User: The target is acyl carrier protein from Treponema pallidum subsp. pallidum: MDELFLRMRALVAEKLEVEEASITLDSSFRGDLGADSLDTYELVYAIEEEMGITIPDEKANEFETVRDAYEFIKSKVT
The starting design is an 87-residue minibinder: SEEERKARQARKVAEFKDLLADLQEVNRAEPSPEGSFLVAEGEAIVEVHEREGLDFAELTRLGLIDDHAAGALLFKMFRYARDVKER

Co-folded model of the target and the binder:
């Protein structure tokens, strides 16, 4: 299993207070994981801190699924 | 459950208040127009919460605060506090 995905999944589970094992790349932040905008932006900030990257405000607003976030983060840490 | 939902919302309010307190201290130590604006905006949201006695989910559902605006404000508050501390 991809180490980056595992790190991101753990962070998502922590911030959204959901079961880590229930999170997949196809999970919708709003529809499946119950996130509102406060949750989403807090999560994005936590990702910035964990990964040492900067996520543009516009991009943060565009993440709909875990895959969206994962692919963006992957592009920034490689 | 309703109890779990309420507990989560209470934690979200408490976390916002903690961030606001941190921002207030940062801006007091090193005042700026941006810091003062963010403090004022954060204080306004807390004031609505305290006046209404409602959590953020309830406030957004009733249209008393804007979901997107509150989230965006939270993000700016986090980043501002971090950036000042790293100077």
């Amino acid at each position: 299993m991809d180490e980056l995905f595992l790190r991101m999944r753990a962070l998502v589970a922590e911030k959204l207070e959901v079961e880590e094992a229930s999170i997949t790349l196809d999970s919708s932040f709003r529809g499946d994981l119950g996130a509102d905008s406060l949750d989403t932006y807090e999560l994005v900030y936590a990702i910035e801190e964990e990964m040492g990257i900067t996520i543009p405000d516009e991009k943060a607003n565009e993440f709909e699924t875990v895959r969206d976030a994962y692919e963006f983060i992957k592009s920034k840490v490689t | 459950s309703e109890e779990e939902r309420k507990a989560r919302q209470a934690r979200k309010v408490a976390e916002f208040k903690d961030l606001l307190a941190d921002l207030q201290e940062v801006n007091r130590a090193e005042p700026s127009p941006e810091g003062s604006f963010l403090v004022a905006e954060g204080e306004a949201i807390v004031e609505v919460h305290e006046r209404e006695g409602l959590d953020f989910a309830e406030l957004t559902r009733l249209g008393l605060i804007d979901d997107h605006a509150a989230g965006a404000l939270l993000f700016k508050m986090f980043r501002y506090a971090r950036d000042v501390k790293e100077r």
Where do they meet?

Model: Binder helix 4 lies along the target's L38, Y41, V44 and Y45, a hydrophobic patch bordered by acidic residues. Helix 3 also reaches target L38, while helix 1 faces target E17, D36, D39 and E42. All structures and outcomes here come from computed models of the interface, not from measurements.

User: What does the first trial, E15Y, do?

Model: It is predicted to be deleterious. On binder helix 1, tyrosine trades a like-charge pairing with target E42 for packing. However, binder R8 loses its contacts with target K15 and L16, and binder A72 leaves target Y41, which may outweigh that relief.

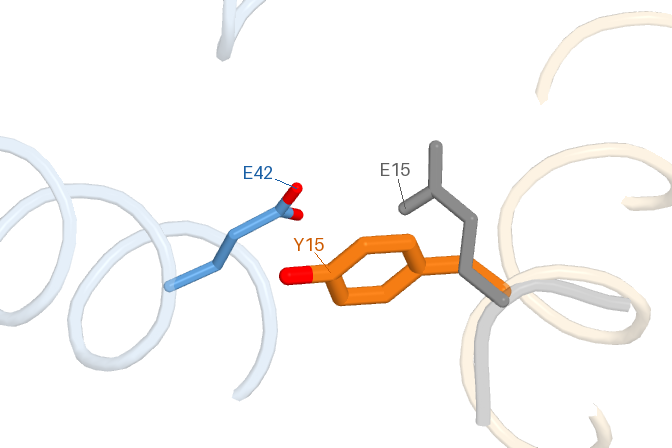
E15Y beside target E42, with the old side chain gray, the new one orange and target residues blue. Throughout, dashed lines are the polar contacts of just the one model drawn; the text goes by what most predictions agree on, which may be fewer bonds.

User: And E15Y/A70T/A72L/R79K?

Model: The combination is predicted to be neutral, so the start remains the running best. Binder Y15 rests against target E42, T70 still touches target L38, and the larger L72 reaches target D57 as well as Y41. Binder K79 keeps the salt bridge to target E48 but drops the one to D57. Gains and losses may cancel.

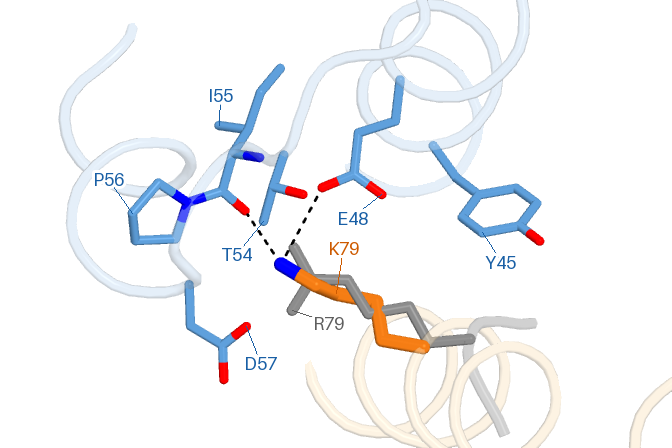
R79K with target Y45, E48, I55 and D57.

User: What about F78M in helix 4?

Model: It outperforms the start in silico and becomes the running best. Methionine touches target E42 and Y45 just as phenylalanine does, while binder L74 loses contact with E42. The contacts don't explain the gain, though a flexible chain may fit more easily than a ring.

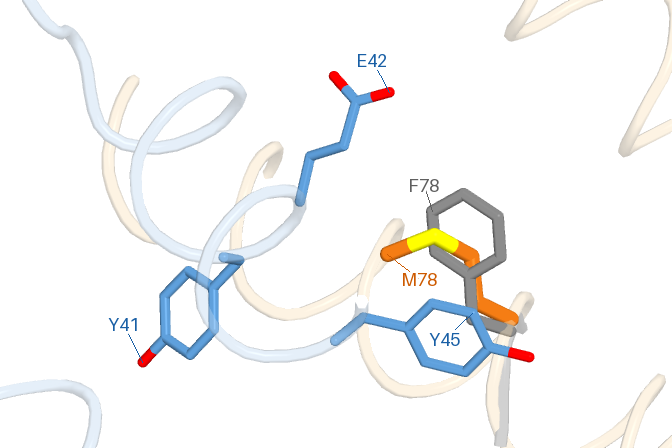
F78M with target Y41, E42 and Y45.

User: How does F56D fare?

Model: It is predicted to be strongly deleterious. Binder F56, on helix 3, covers target L38, and with aspartate the complex cannot be modelled reliably. A charge probably suits this hydrophobic spot poorly, but the new contacts are uncertain.

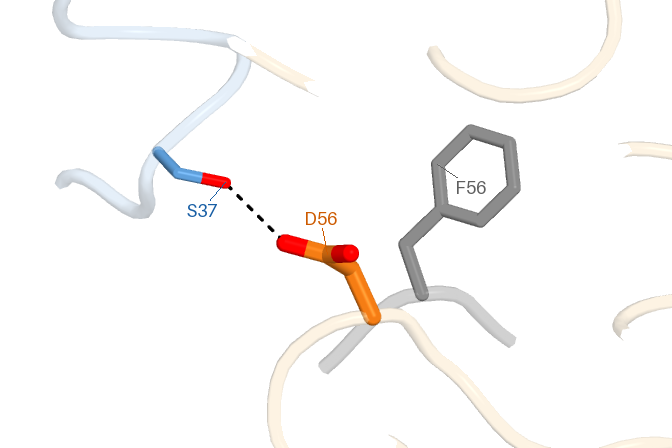
F56D near target S37, with the old binder laid onto the new pose.

User: What happens with F75W?

Model: It underperforms the running best by a wide margin in silico. Binder F75, on helix 4, nestles among target Y41, V44, Y45, E48 and D57. Tryptophan reaches target A60 but loses E48, and binder H68 gives up its hydrogen bonds to target Y41 and N61. The larger ring may disturb how the helix sits.

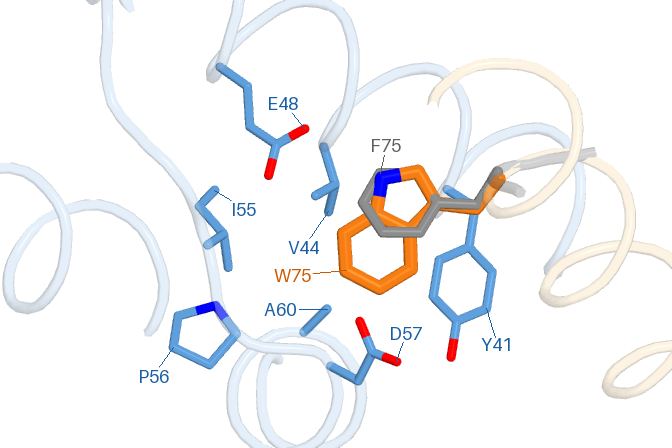
F75W with target Y41, V44, E48, D57 and A60.

User: And E15K/V48L/R61E/H68N?

Model: This set is predicted to be neutral and is not kept. Binder K15 forms a salt bridge with target E42, while N68 loses histidine's hydrogen bonds to target Y41 and N61. Binder positions 48 and 61, in helices 2 and 3, have no lasting contact with the target before or after.

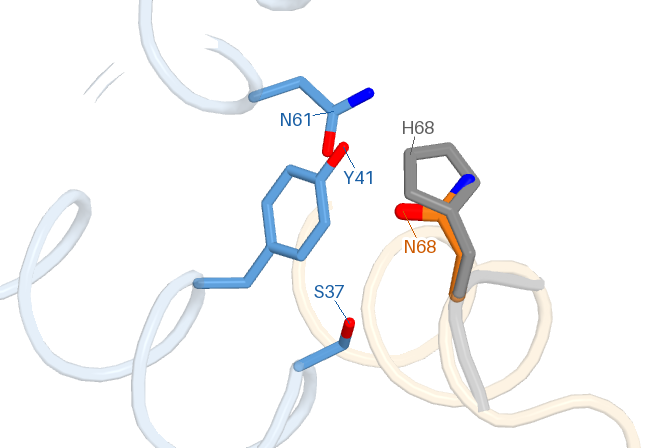
H68N, one of the combined replacements, with target S37, Y41 and N61.

User: What does H68N do alone?

Model: The prediction is again neutral, leaving the running best unchanged. Asparagine at this helix 4 position only grazes target S37, Y41 and N61, so histidine's hydrogen bonds appear dispensable. Their loss is therefore unlikely to explain the F75W result by itself.

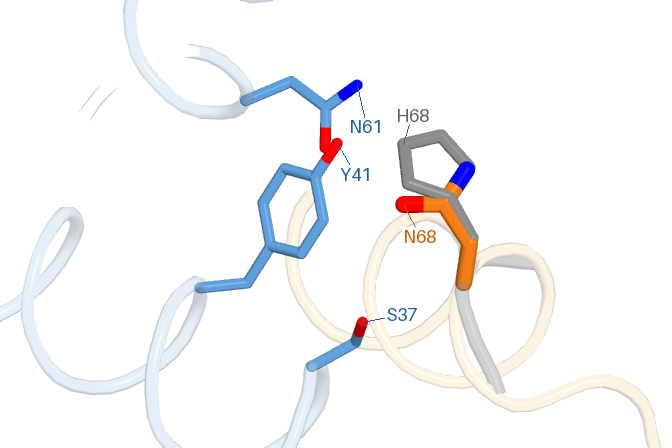
H68N alone, with target S37, Y41 and N61.

User: How about R79N?

Model: It underperforms in silico. From helix 4, binder R79 forms salt bridges with target E48 and D57, hydrogen-bonds to the I55 backbone and leans on Y45. Short, uncharged asparagine merely brushes Y45 and E48, suggesting that this acidic edge needs reach and positive charge.

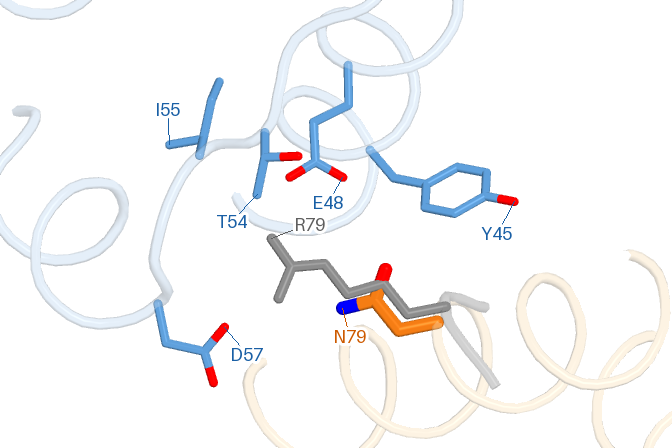
R79N with target Y45, E48, I55 and D57.

User: What comes of F75L?

Model: This replacement is predicted to be deleterious. Leucine keeps target Y41, V44 and Y45 but no longer reaches E48 or D57, and binder H68 shifts its hydrogen bonding to target S37. With tryptophan also unfavorable, phenylalanine seems the closest fit in size and shape.

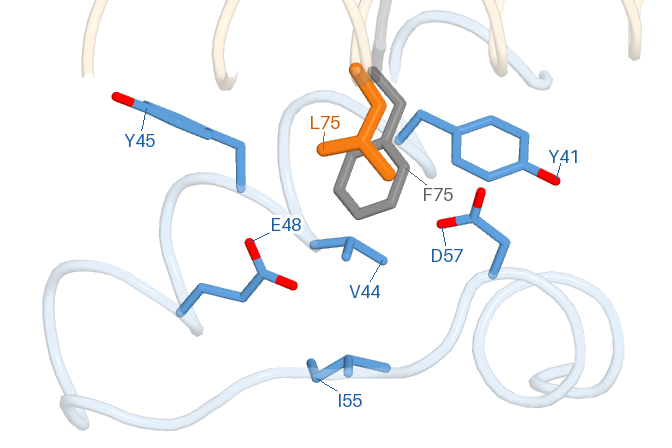
F75L with target Y41, V44, Y45, E48 and D57.

User: And M78L?

Model: It is predicted to be slightly beneficial and is carried forward. Leucine stays against target Y45 and lets go of E42. A compact hydrophobic chain may suit the tyrosine ring without crowding the nearby carboxylate.

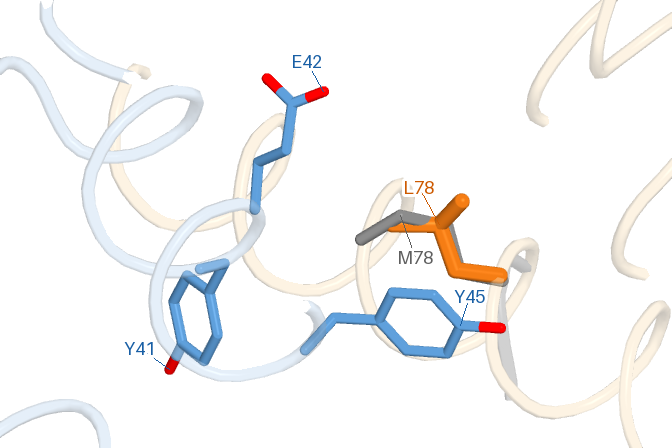
M78L with target Y41, E42 and Y45.

User: What about E15T/S32T/E47D/L78M?

Model: Together they underperform the running best in silico. Binder T15 hardly reaches target E42, while M78 regains contact with it. Binder T32, in a loop, and D47, in helix 2, make no consistent target contact. Undoing M78L may contribute, but this trial cannot apportion the loss.

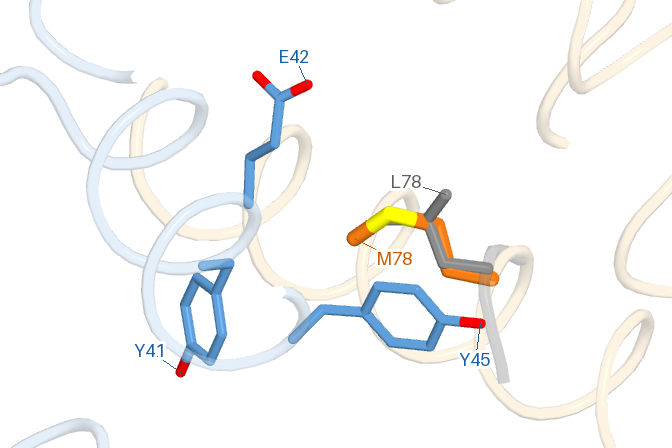
L78M with target Y41, E42 and Y45.

User: How does R8M in helix 1 do?

Model: It is predicted to be strongly deleterious. Binder R8 forms a salt bridge with target D39, hydrogen-bonds to the K15 backbone and lies against L16 and E17. Methionine retains only the E17 contact, and binder K12 loses its bridge to target D36. Arginine's charged tip probably anchors this helix.

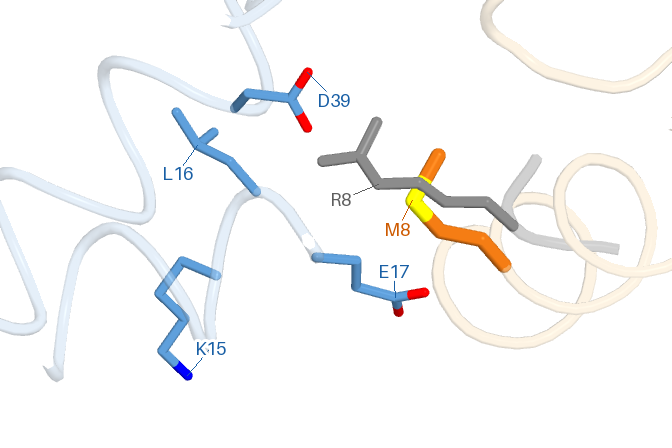
R8M with target K15, L16, E17 and D39.

User: And F56I?

Model: In silico, it underperforms. Isoleucine still touches target L38, but binder A70 loses its packing against that residue, as does binder D67 against target S37. Hydrophobicity alone seems insufficient, and the ring may help position the start of helix 4.

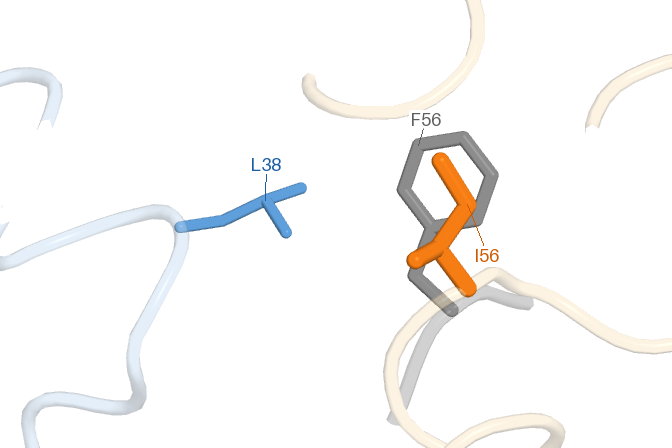
F56I beside target L38.

User: What does D67Q do?

Model: It is predicted to be deleterious. Glutamine, early in binder helix 4, keeps the hydrogen bonds to target S37 and removes a like charge near D36, but forfeits the salt bridge to target R30. That bridge may be worth more than the repulsion costs, although binder H68 and A70 also lose contacts.

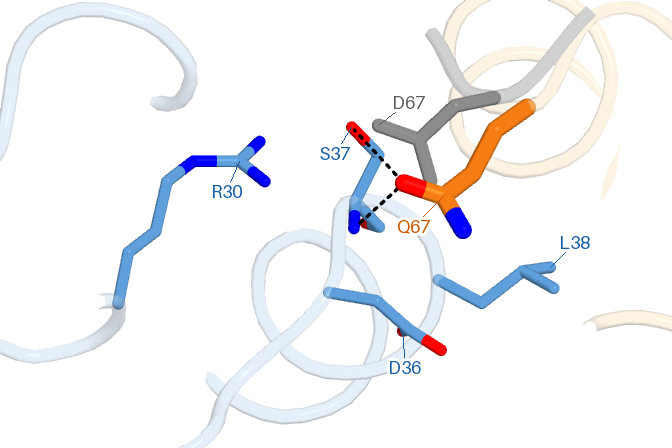
D67Q with target R30, D36, S37 and L38.

User: How does E15Y/A72L/R79K/E86R fare?

Model: It slightly outperforms the running best in silico, and all four replacements are carried forward. Binder R86, at the end of helix 4, gains a salt bridge to target E49. Binder Y15 meets target E42, L72 adds target D57, and K79 keeps target Y45 and D57 while losing E48 and I55. Elsewhere, binder R8 gains a bridge to target E17. No single replacement can be credited.

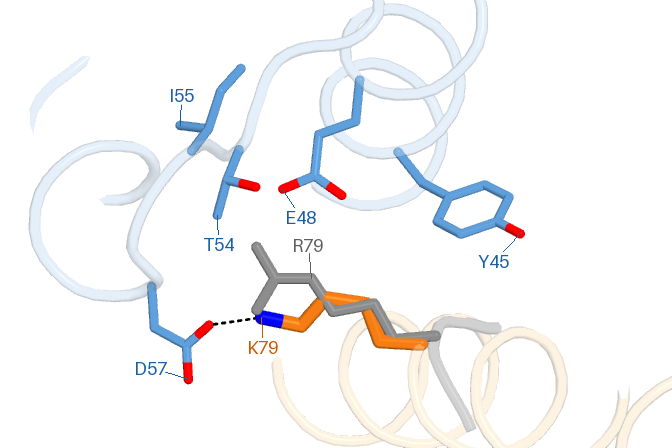
R79K with target Y45, E48, T54, I55 and D57.

User: What about R86Y?

Model: It is predicted to be neutral, so arginine stays. Tyrosine makes no sustained target contact, but binder R87 takes over the bridge to target E49 and hydrogen-bonds to Y45, which may compensate.

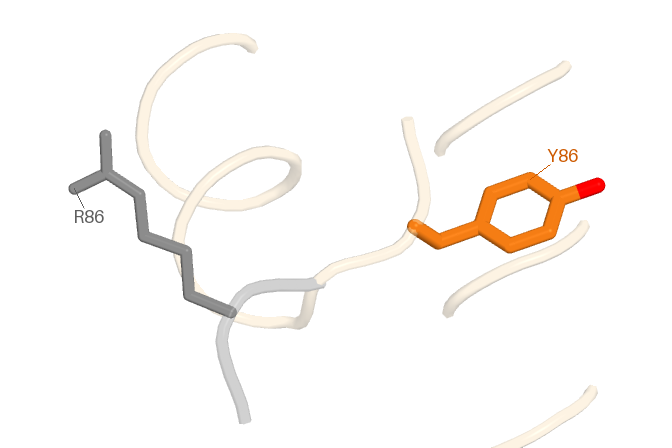
R86Y, with the old binder laid onto the new pose and no target residue close enough to draw.

User: And Y15T?

Model: This replacement is neutral in silico and is not kept. Threonine only skims target E42, and binder R8 loses its bridge to target E17. Tyrosine's packing therefore seems to add little.

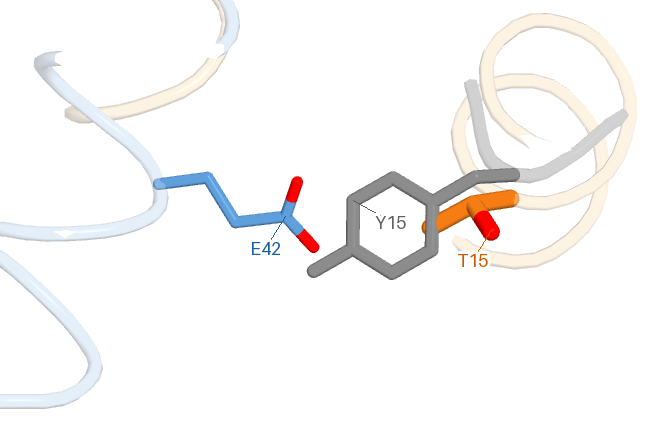
Y15T beside target E42.

User: Which design comes out best overall?

Model: The one carrying E15Y/A72L/F78L/R79K/E86R, which far outperforms the start in silico and has a confidently predicted interface.
Its sequence is: SEEERKARQARKVAYFKDLLADLQEVNRAEPSPEGSFLVAEGEAIVEVHEREGLDFAELTRLGLIDDHAAGLLLFKMLKYARDVKRR

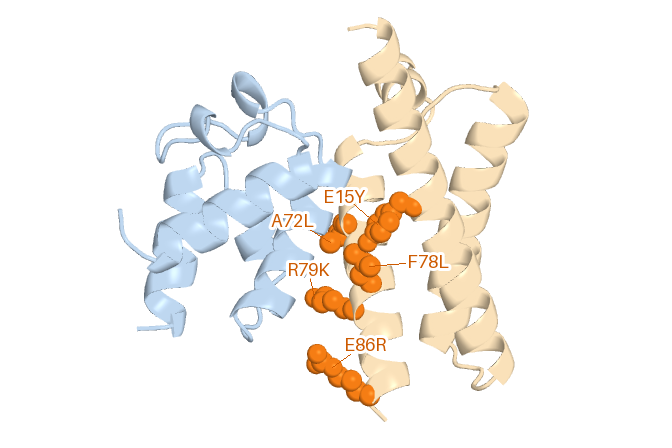
The final complex, with the target pale blue, the binder pale orange and side chains that differ from the start as orange spheres.

User: What does this target want from a binder?

Model: The predictions favor a closely fitted hydrophobic center. That means phenylalanine at binder position 75 among target Y41, V44 and Y45, another phenylalanine at 56 over target L38, and an aliphatic chain at 78 against target Y45, with leucine slightly ahead of methionine.

Around that center, they favor complementary charges: binder R8 for target D39, binder D67 for target R30, and a long, positive side chain at 79 for target E48 or D57. Lysine at 79, like leucine at 72, appears only in combinations, so its own effect is uncertain. Binder positions 15, 68 and 86 tolerate some variation, though the result at 15 depends on the rest of the design.

The changes predicted to weaken binding most are aspartate at 56, tryptophan at 75 and methionine at 8. The predictions also argue against trading either key phenylalanine for a smaller aliphatic chain, or removing the charge at 67 or 79.